# Substitutions in a nanobody against a Bacteroides thioredoxin domain-containing protein

The target is a thioredoxin domain-containing protein from unclassified Bacteroides, possibly just one domain of it.

Target sequence: MIFDEYSYLSPGDSFPGVEIEPVESDEIITWGSDRIILLNFFIVPCKHCKKMLEYIQEHIWPDFQESDGYFVSIGREHSKEEVKEFRDQGNYLLPFAADPDRSIYSQFAQKKVPRNYLFDKEGLLVYQTRGFDLDQLSTLGKILKDLST

Starting nanobody, numbered sequentially along the chain: QVQLVESGGGSVQAGGSLRLSCAASGQTSSIRVMGWFRQAPGKEREGVAALYVKIDVPYYADSVKGRFTVSLDNAKNTVYLQMNSLKPEDTALYYCAAKAYLPTADGGYRVEEYWGQGTQVTVSA

Backbone model:
């Protein structure tokens, strides 16, 4: 049941549950169904992924921070050290995590980056994006604002 | 607990239009997502369009974007699929689906998925 080529999730699918280790700490992030959650997946190098992260930081992250939601950008098939270096070189203020064995990404999609997955407070997928597409990103931002109110 | 009944299928020539309807009954207040899927003979079922009913946000497969429009009539608990500029490759059995968020006896919730029986759309060259 696929709406998006290579994505395993459809609107209203439940969050599959992941263990995320942010690059800035050793604590495992376990997210519950009581917050809005936005996951971003990227690789290095990837021009569209950089454009995506720049867009998120400029247009989504400020409004997202005013909610009690959680955001993380996940480096598919990259070590924690590689992701930290990428973040630092790009001067990103966003939370980052690593997925060195692709085990996180593979719960969501078969291939293609960048990807975003937005879940509501009950853990249901509300929206997803593939690639860098301004119409999709505008819609994502509007949904985030609606869920936050 | 939720029943979905599709209607509006039929035969049309390429370039034509059809409007599918899906009426929901039962515990319809628990529905969070309604959508349309299709399956052509010998192919896997694929998503066509969906609506997150709480915030009225549509989502479309790339193959139908710009040609199909999903909408909801809350008063009738009915979702529609307006299909324009139809092509022979749109020929399929079209299913309505819904995801409901149902309360459980322990005060929690579970997600349930409901499907209609399907309505045939045939687009001739």
């Amino acid at each position: 049941m696929i709406f998006d080529e290579y994505s395993y999730l459809s609107p209203g699918d439940s969050f599959p549950g992941v263990e995320i280790e942010p690059v800035e700490s050793d604590e495992i992030i376990t997210w519950g169904s009581d917050r809005i959650i936005l996951l971003n997946f990227f690789i290095v190098p990837c021009k569209h992924c950089k454009k995506m992260l720049e867009y998120i930081q400029e247009h989504i992250w400020p409004d997202f921070q005013e909610s009690d939601g959680y955001f993380v950008s996940i480096g598919r098939e990259h070590s924690k050290e590689e992701v930290k270096e990428f973040r630092d070189q790009g001067n990103y203020l966003l939370p980052f995590a690593a997925d060195p064995d692709r085990s996180i990404y593979s719960q969501f999609a078969q291939k293609k980056v960048p990807r975003n997955y937005l879940f509501d407070k009950e853990g249901l997928l509300v929206y997803q994006t593939r690639g860098f597409d301004l119409d999709q990103l505008s819609t994502l931002g509007k949904i985030l604002k609606d869920l936050s109110t | 607990q939720v029943q979905l009944v599709e209607s509006g299928g039929g035969s049309v020539q390429a370039g034509g239009s059809l409007r599918l309807s899906c009426a929901a009954s039962g515990q319809t207040s628990s529905i969070r997502v309604m959508g349309w899927f299709r399956q052509a003979p010998g192919k896997e079922r694929e998503g066509v369009a969906a609506l997150y009913v709480k915030i009225d946000v549509p989502y479309y497969a790339d193959s139908v974007k710009g040609r199909f429009t999903v909408s909801l009539d809350n008063a009738k608990n009915t979702v529609y699929l307006q299909m324009n500029s139809l092509k022979p490759e749109d020929t399929a059995l079209y299913y309505c689906a819904a995801k409901a968020y149902l309360p459980t006896a322990d005060g929690g919730y579970r997600v349930e998925e409901y499907w209609g029986q399907g309505t045939q759309v045939t687009v001739s060259a």

Nothing here is measured in a lab: the structures are predicted, and every effect is judged from the computed interface.

## Y101R

Y101R, in CDR3, is expected to help a great deal. The tyrosine only rests against target L124. Arginine keeps that contact and also reaches target E122, packing against it, forming a salt bridge and hydrogen bonding to its backbone. Binder K99 gains a hydrogen bond to target S10 as well. A long, positive side chain seems well suited to this acidic spot, and the mutant becomes the parent sequence.

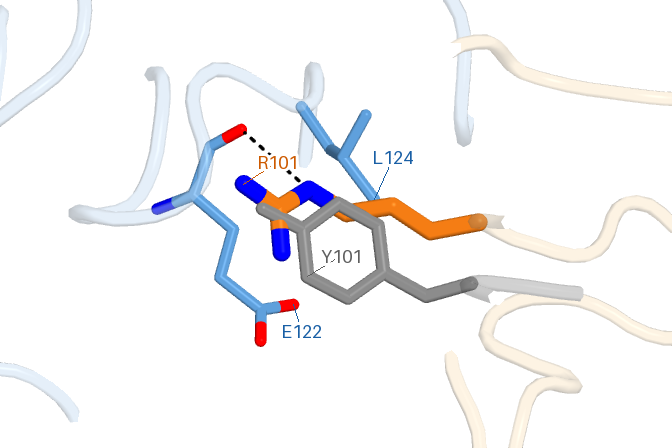
Y101R beside target E122 and L124, with the old side chain in gray, the new one in orange and target residues in blue. In every panel, a dashed line is a polar contact in that particular model; the text counts only contacts that most of the models share.

## K99L

Computed binding drops sharply with K99L, also in CDR3. The lysine engages a whole target loop, with hydrogen bonds to S10 and the P11 backbone, packing on G12 and a salt bridge to D13. Leucine cannot supply those polar interactions, which probably matters, though the mutant has no reliable placement to inspect. K99 stays.

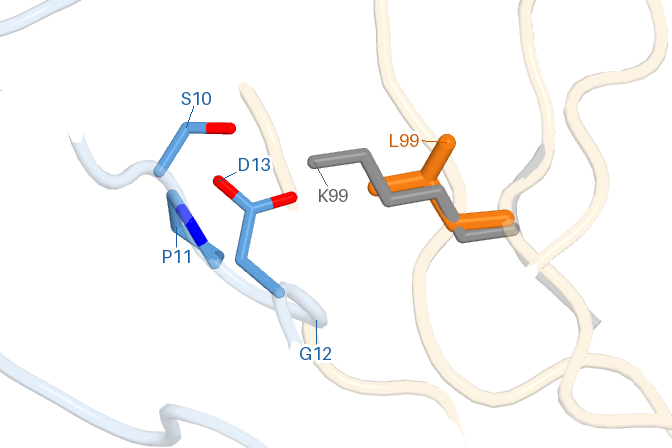
K99L laid onto the parent's pose, with target S10, P11, G12 and D13.

## V111F

With V111F in CDR3, computed binding goes up. Valine only grazes target G12, S14 and L124, whereas phenylalanine settles against L124, and binder R32, V33 and Y52 each add a packing contact. Better hydrophobic coverage may explain the gain, although binder K99 gives up its bonds to target S10, P11 and D13. The substitution is carried forward.

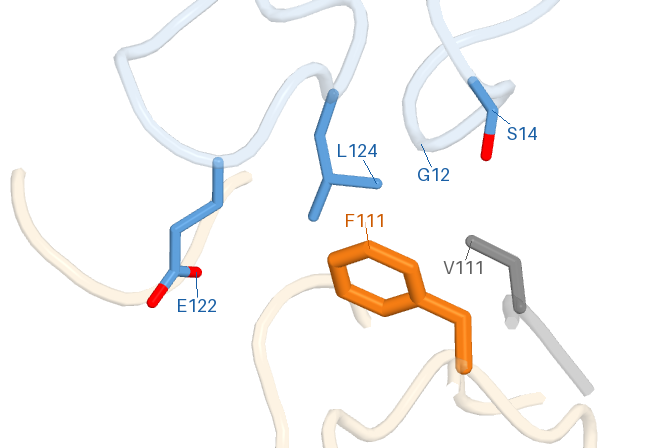
V111F among target G12, S14, E122 and L124.

## V33I + A50V + I55T + K99L

The mutant V33I + A50V + I55T + K99L is expected to hurt binding. In CDR1, residue 33 moves from target G12 to P11. In CDR2, V50 touches target F3 and P11 just as alanine does, while T55 keeps target D146 but loses L147. L99 trades a hydrogen bond to the target's G12 backbone for packing on G12 and L124. The losses at 55 and 99 are plausible causes, but neither is isolated here, and the parent sequence stands.

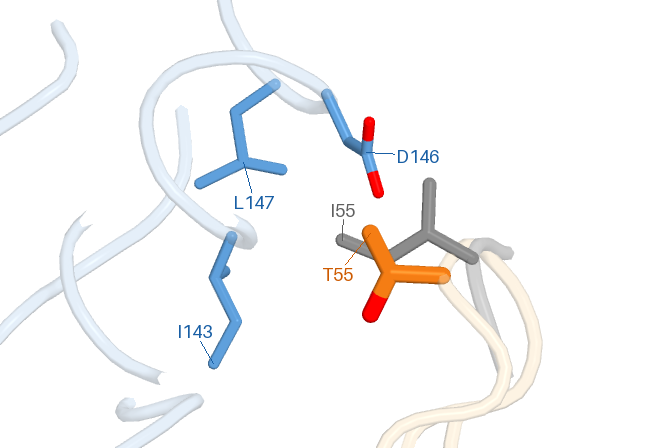
I55T, one of this mutant's substitutions, near target I143, D146 and L147.

## V57N

V57N in CDR2 sends computed binding far down. Both side chains touch I143 on the target helix, but asparagine presents a polar amide to that hydrocarbon surface, probably a poor exchange for valine. Nearby, binder Y52 loses its packing on target D120 and L147, and I55 shifts from target D146 to V126. A regained salt bridge between binder K99 and target D13 does not compensate, so valine is kept.

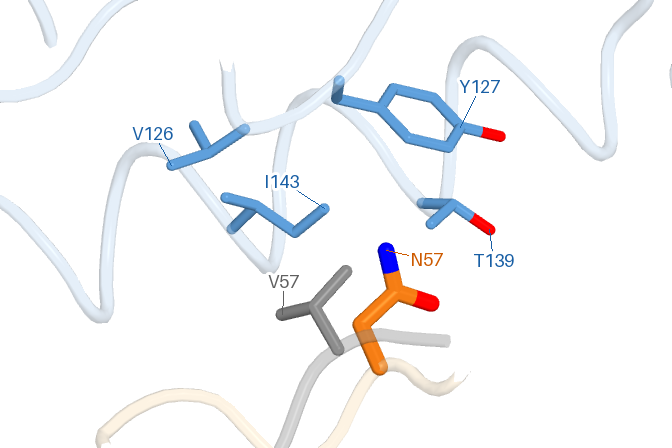
V57N with target V126, Y127, T139 and I143.

## I55F

I55F, in the same loop, is expected to hurt badly. Phenylalanine touches the same helix residues as isoleucine, target D146 and L147, but binder Y52 no longer packs on target D120 or L147. My reading is that the ring gains nothing for itself and disturbs its neighbour. The parent sequence keeps I55.

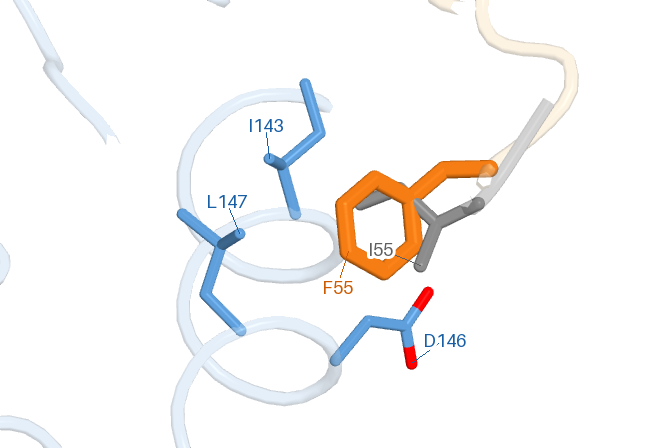
I55F against target I143, D146 and L147.

## V33P + Y52F + Y59H + R101S

Computed binding falls steeply for V33P + Y52F + Y59H + R101S, and the nanobody shifts on the target. In CDR2, F52 lacks the hydroxyl for tyrosine's hydrogen bond to target D120 and now lies against P11, G12 and the L124–V126 stretch. H59 loses target Q128 but bonds to the V126 backbone. P33 adds target L124, and S101 offers E122 a hydrogen bond in place of a salt bridge. Framework G47 also loses its backbone pairing with target I2. The blame cannot be assigned to one substitution, and none is kept.

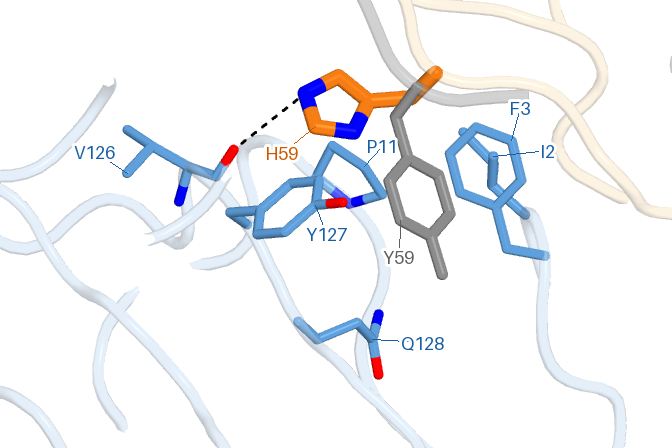
Y59H from this mutant, with target I2, F3, P11, V126, Y127 and Q128.

## R101N

On its own, R101N is expected to do substantial harm. Asparagine still hydrogen bonds to target E122, but the salt bridge and packing are gone, and binder Y52 and I55 each lose a contact with the target helix. A short, neutral partner is apparently not enough here, which suggests that arginine's reach and charge count. R101 remains.

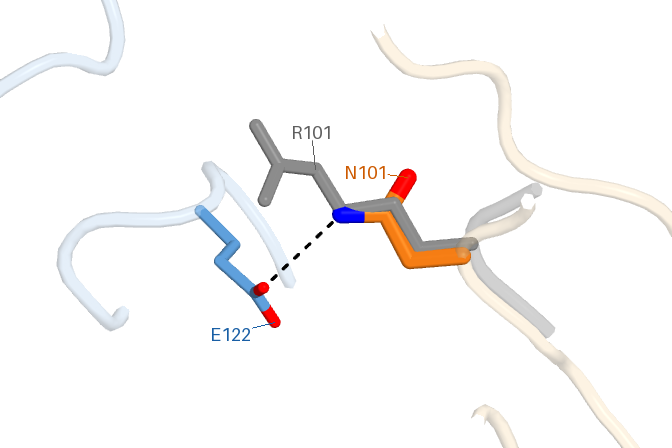
R101N next to target E122.

## A50W

A50W, at the start of CDR2, takes computed binding down a long way. Alanine's methyl group sits directly against target F3 and P11, so there is probably no room for an indole. The model cannot place this mutant convincingly, which leaves crowding as an inference. Alanine stays.

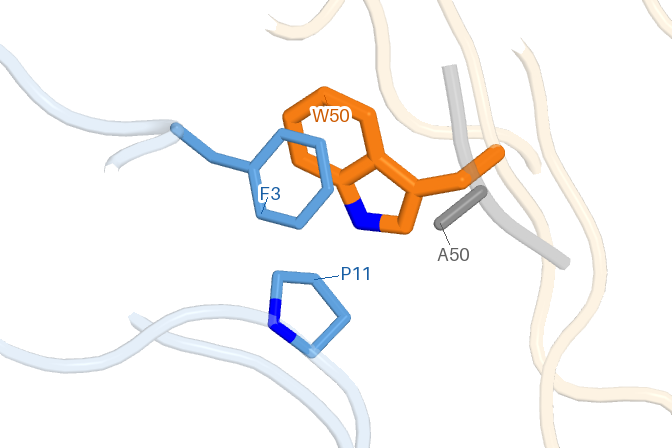
A50W with target F3 and P11.

## I55R

A large drop in computed binding follows I55R. Arginine might seem a natural partner for target D146, but isoleucine also packs on hydrophobic L147, and the mutant yields no dependable pose. Together with I55F, this suggests that the position prefers a compact aliphatic side chain. The parent sequence is unchanged.

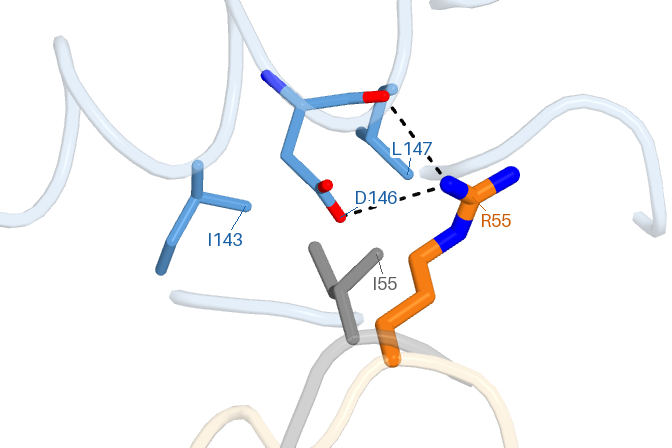
I55R near target I143, D146 and L147.

## V33L + I55S + K99R + R101L

Combining V33L + I55S + K99R + R101L is expected to hurt severely. L33 moves from target G12 to P11, and R99 keeps lysine's hydrogen bond to the G12 backbone. S55 loses target L147, though its backbone bonds to K142. L101 still touches target E122 but cannot pair with its charge. The changes at 55 and 101 echo earlier losses, although their shares cannot be separated, and the set is dropped.

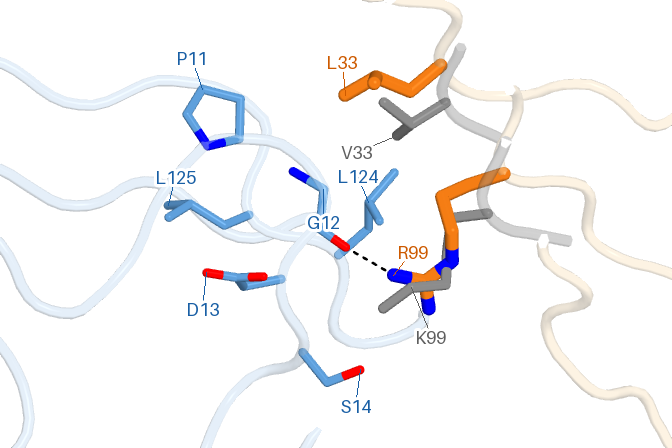
K99R and V33L with target P11, G12, D13, S14, L124 and L125.

## V53I + V57L + L102I + F111V

Computed binding rises with V53I + V57L + L102I + F111V. Residues 53 in CDR2 and 102 in CDR3 have no consistent target contact before or after. L57 keeps a hydrophobic side chain on target I143, and residue 111, back to valine, touches target S14 instead of L124. Binder Y59 gains packing and a hydrogen bond at the backbone of target V126, and K99 bonds to target S10 again, while F37, A50 and Y52 each shed a contact.

The loops may simply sit better, but no single substitution can take the credit. Phenylalanine at 111, helpful earlier, is dispensable in this combination. This mutant is the new parent sequence.

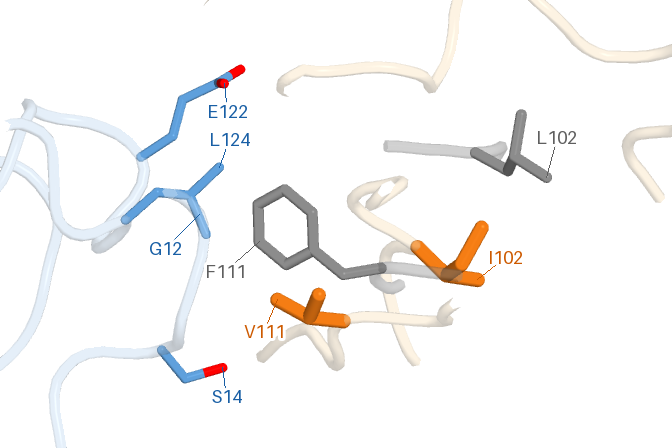
F111V and L102I with target G12, S14, E122 and L124.

## Y52G

Y52G is expected to hurt greatly. This CDR2 tyrosine bridges the target's strands and helix, hydrogen bonding to D120 and packing on V126 and L147. Glycine makes no lasting contact and may also loosen the loop. New contacts from binder F37, Y59 and D62 do not make up the loss, so Y52 is retained.

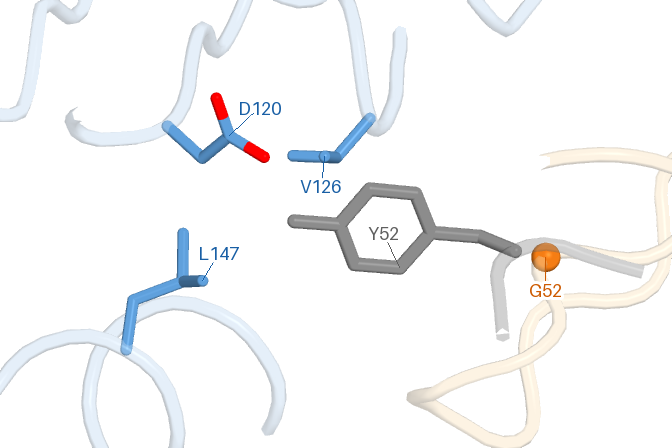
Y52G with target D120, V126 and L147.

## G35M + I55Y + L57W + Y109V

For G35M + I55Y + L57W + Y109V, computed binding goes far down and the pose moves. M35, in CDR1, only brushes target P11. W57 spreads across target V126, I143, D146 and L147 and hydrogen bonds to D146, while Y55 holds only L147. In CDR3, V109 loses all of tyrosine's contacts: packing on target S14, S33 and G123, and hydrogen bonds to the F15 and G123 backbones. Binder Y52 also loses its bond to target D120. These losses seem to outweigh the tryptophan's wider coverage, and the parent sequence stays.

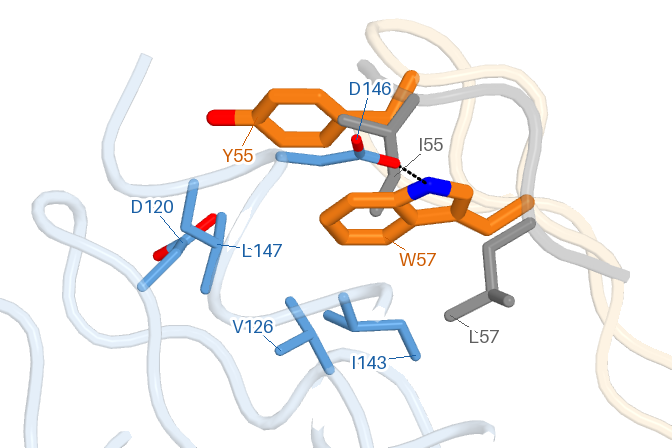
L57W and I55Y with target D120, V126, I143, D146 and L147.

## Y59F

Y59F in CDR2 leaves computed binding about level. The ring stays on target P11 and picks up Y127, losing F3, V126 and the hydrogen bond to the V126 backbone, while binder Y52 regains packing on target D120. The hydroxyl therefore looks optional. With no clear gain, tyrosine is kept.

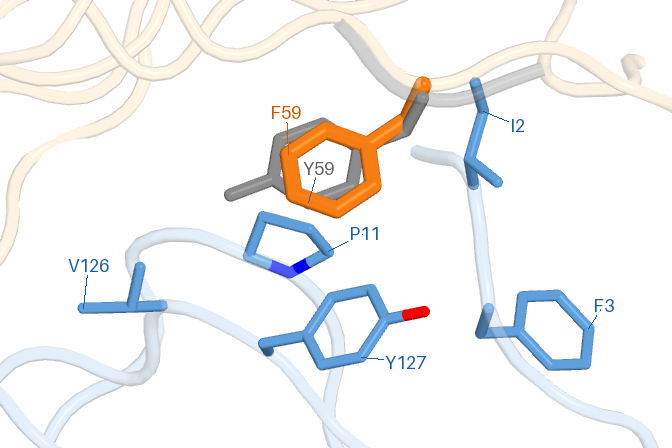
Y59F with target I2, F3, P11, V126 and Y127.

## The resulting nanobody

The best design carries V53I + V57L + Y101R + L102I. It has a confidently modelled interface and is predicted to bind far better than the starting nanobody.

Final sequence: QVQLVESGGGSVQAGGSLRLSCAASGQTSSIRVMGWFRQAPGKEREGVAALYIKIDLPYYADSVKGRFTVSLDNAKNTVYLQMNSLKPEDTALYYCAAKARIPTADGGYRVEEYWGQGTQVTVSA

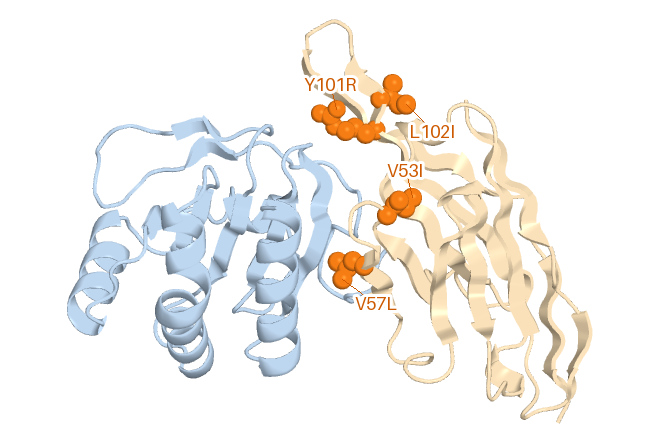
The final complex, with the target in pale blue, the binder in pale orange and side chains that differ from the start as orange spheres.

## What the predictions favor against this target

At the target's acidic spots, the predictions favor long, positive side chains. Binder R101 lies along target E122 and L124, bonding to the E122 backbone in the final model, where R32 supplies the salt bridge. Binder K99 engages the target's S10–D13 loop. Binder Y109 also makes extensive contacts, around target S14, F15 and G123, but is never changed alone.

In CDR2, they favor tyrosine at 52, reaching target D120, V126 and L147, and moderately sized aliphatic residues against the helix: isoleucine at 55, and leucine or valine at 57. Position 50 does best small, and either tyrosine or phenylalanine serves at 59 over target P11.

The changes to avoid are removing the charge at 99 or 101, stripping the side chain from 52, putting a polar amide at 57, and forcing bulky residues into 50 or 55.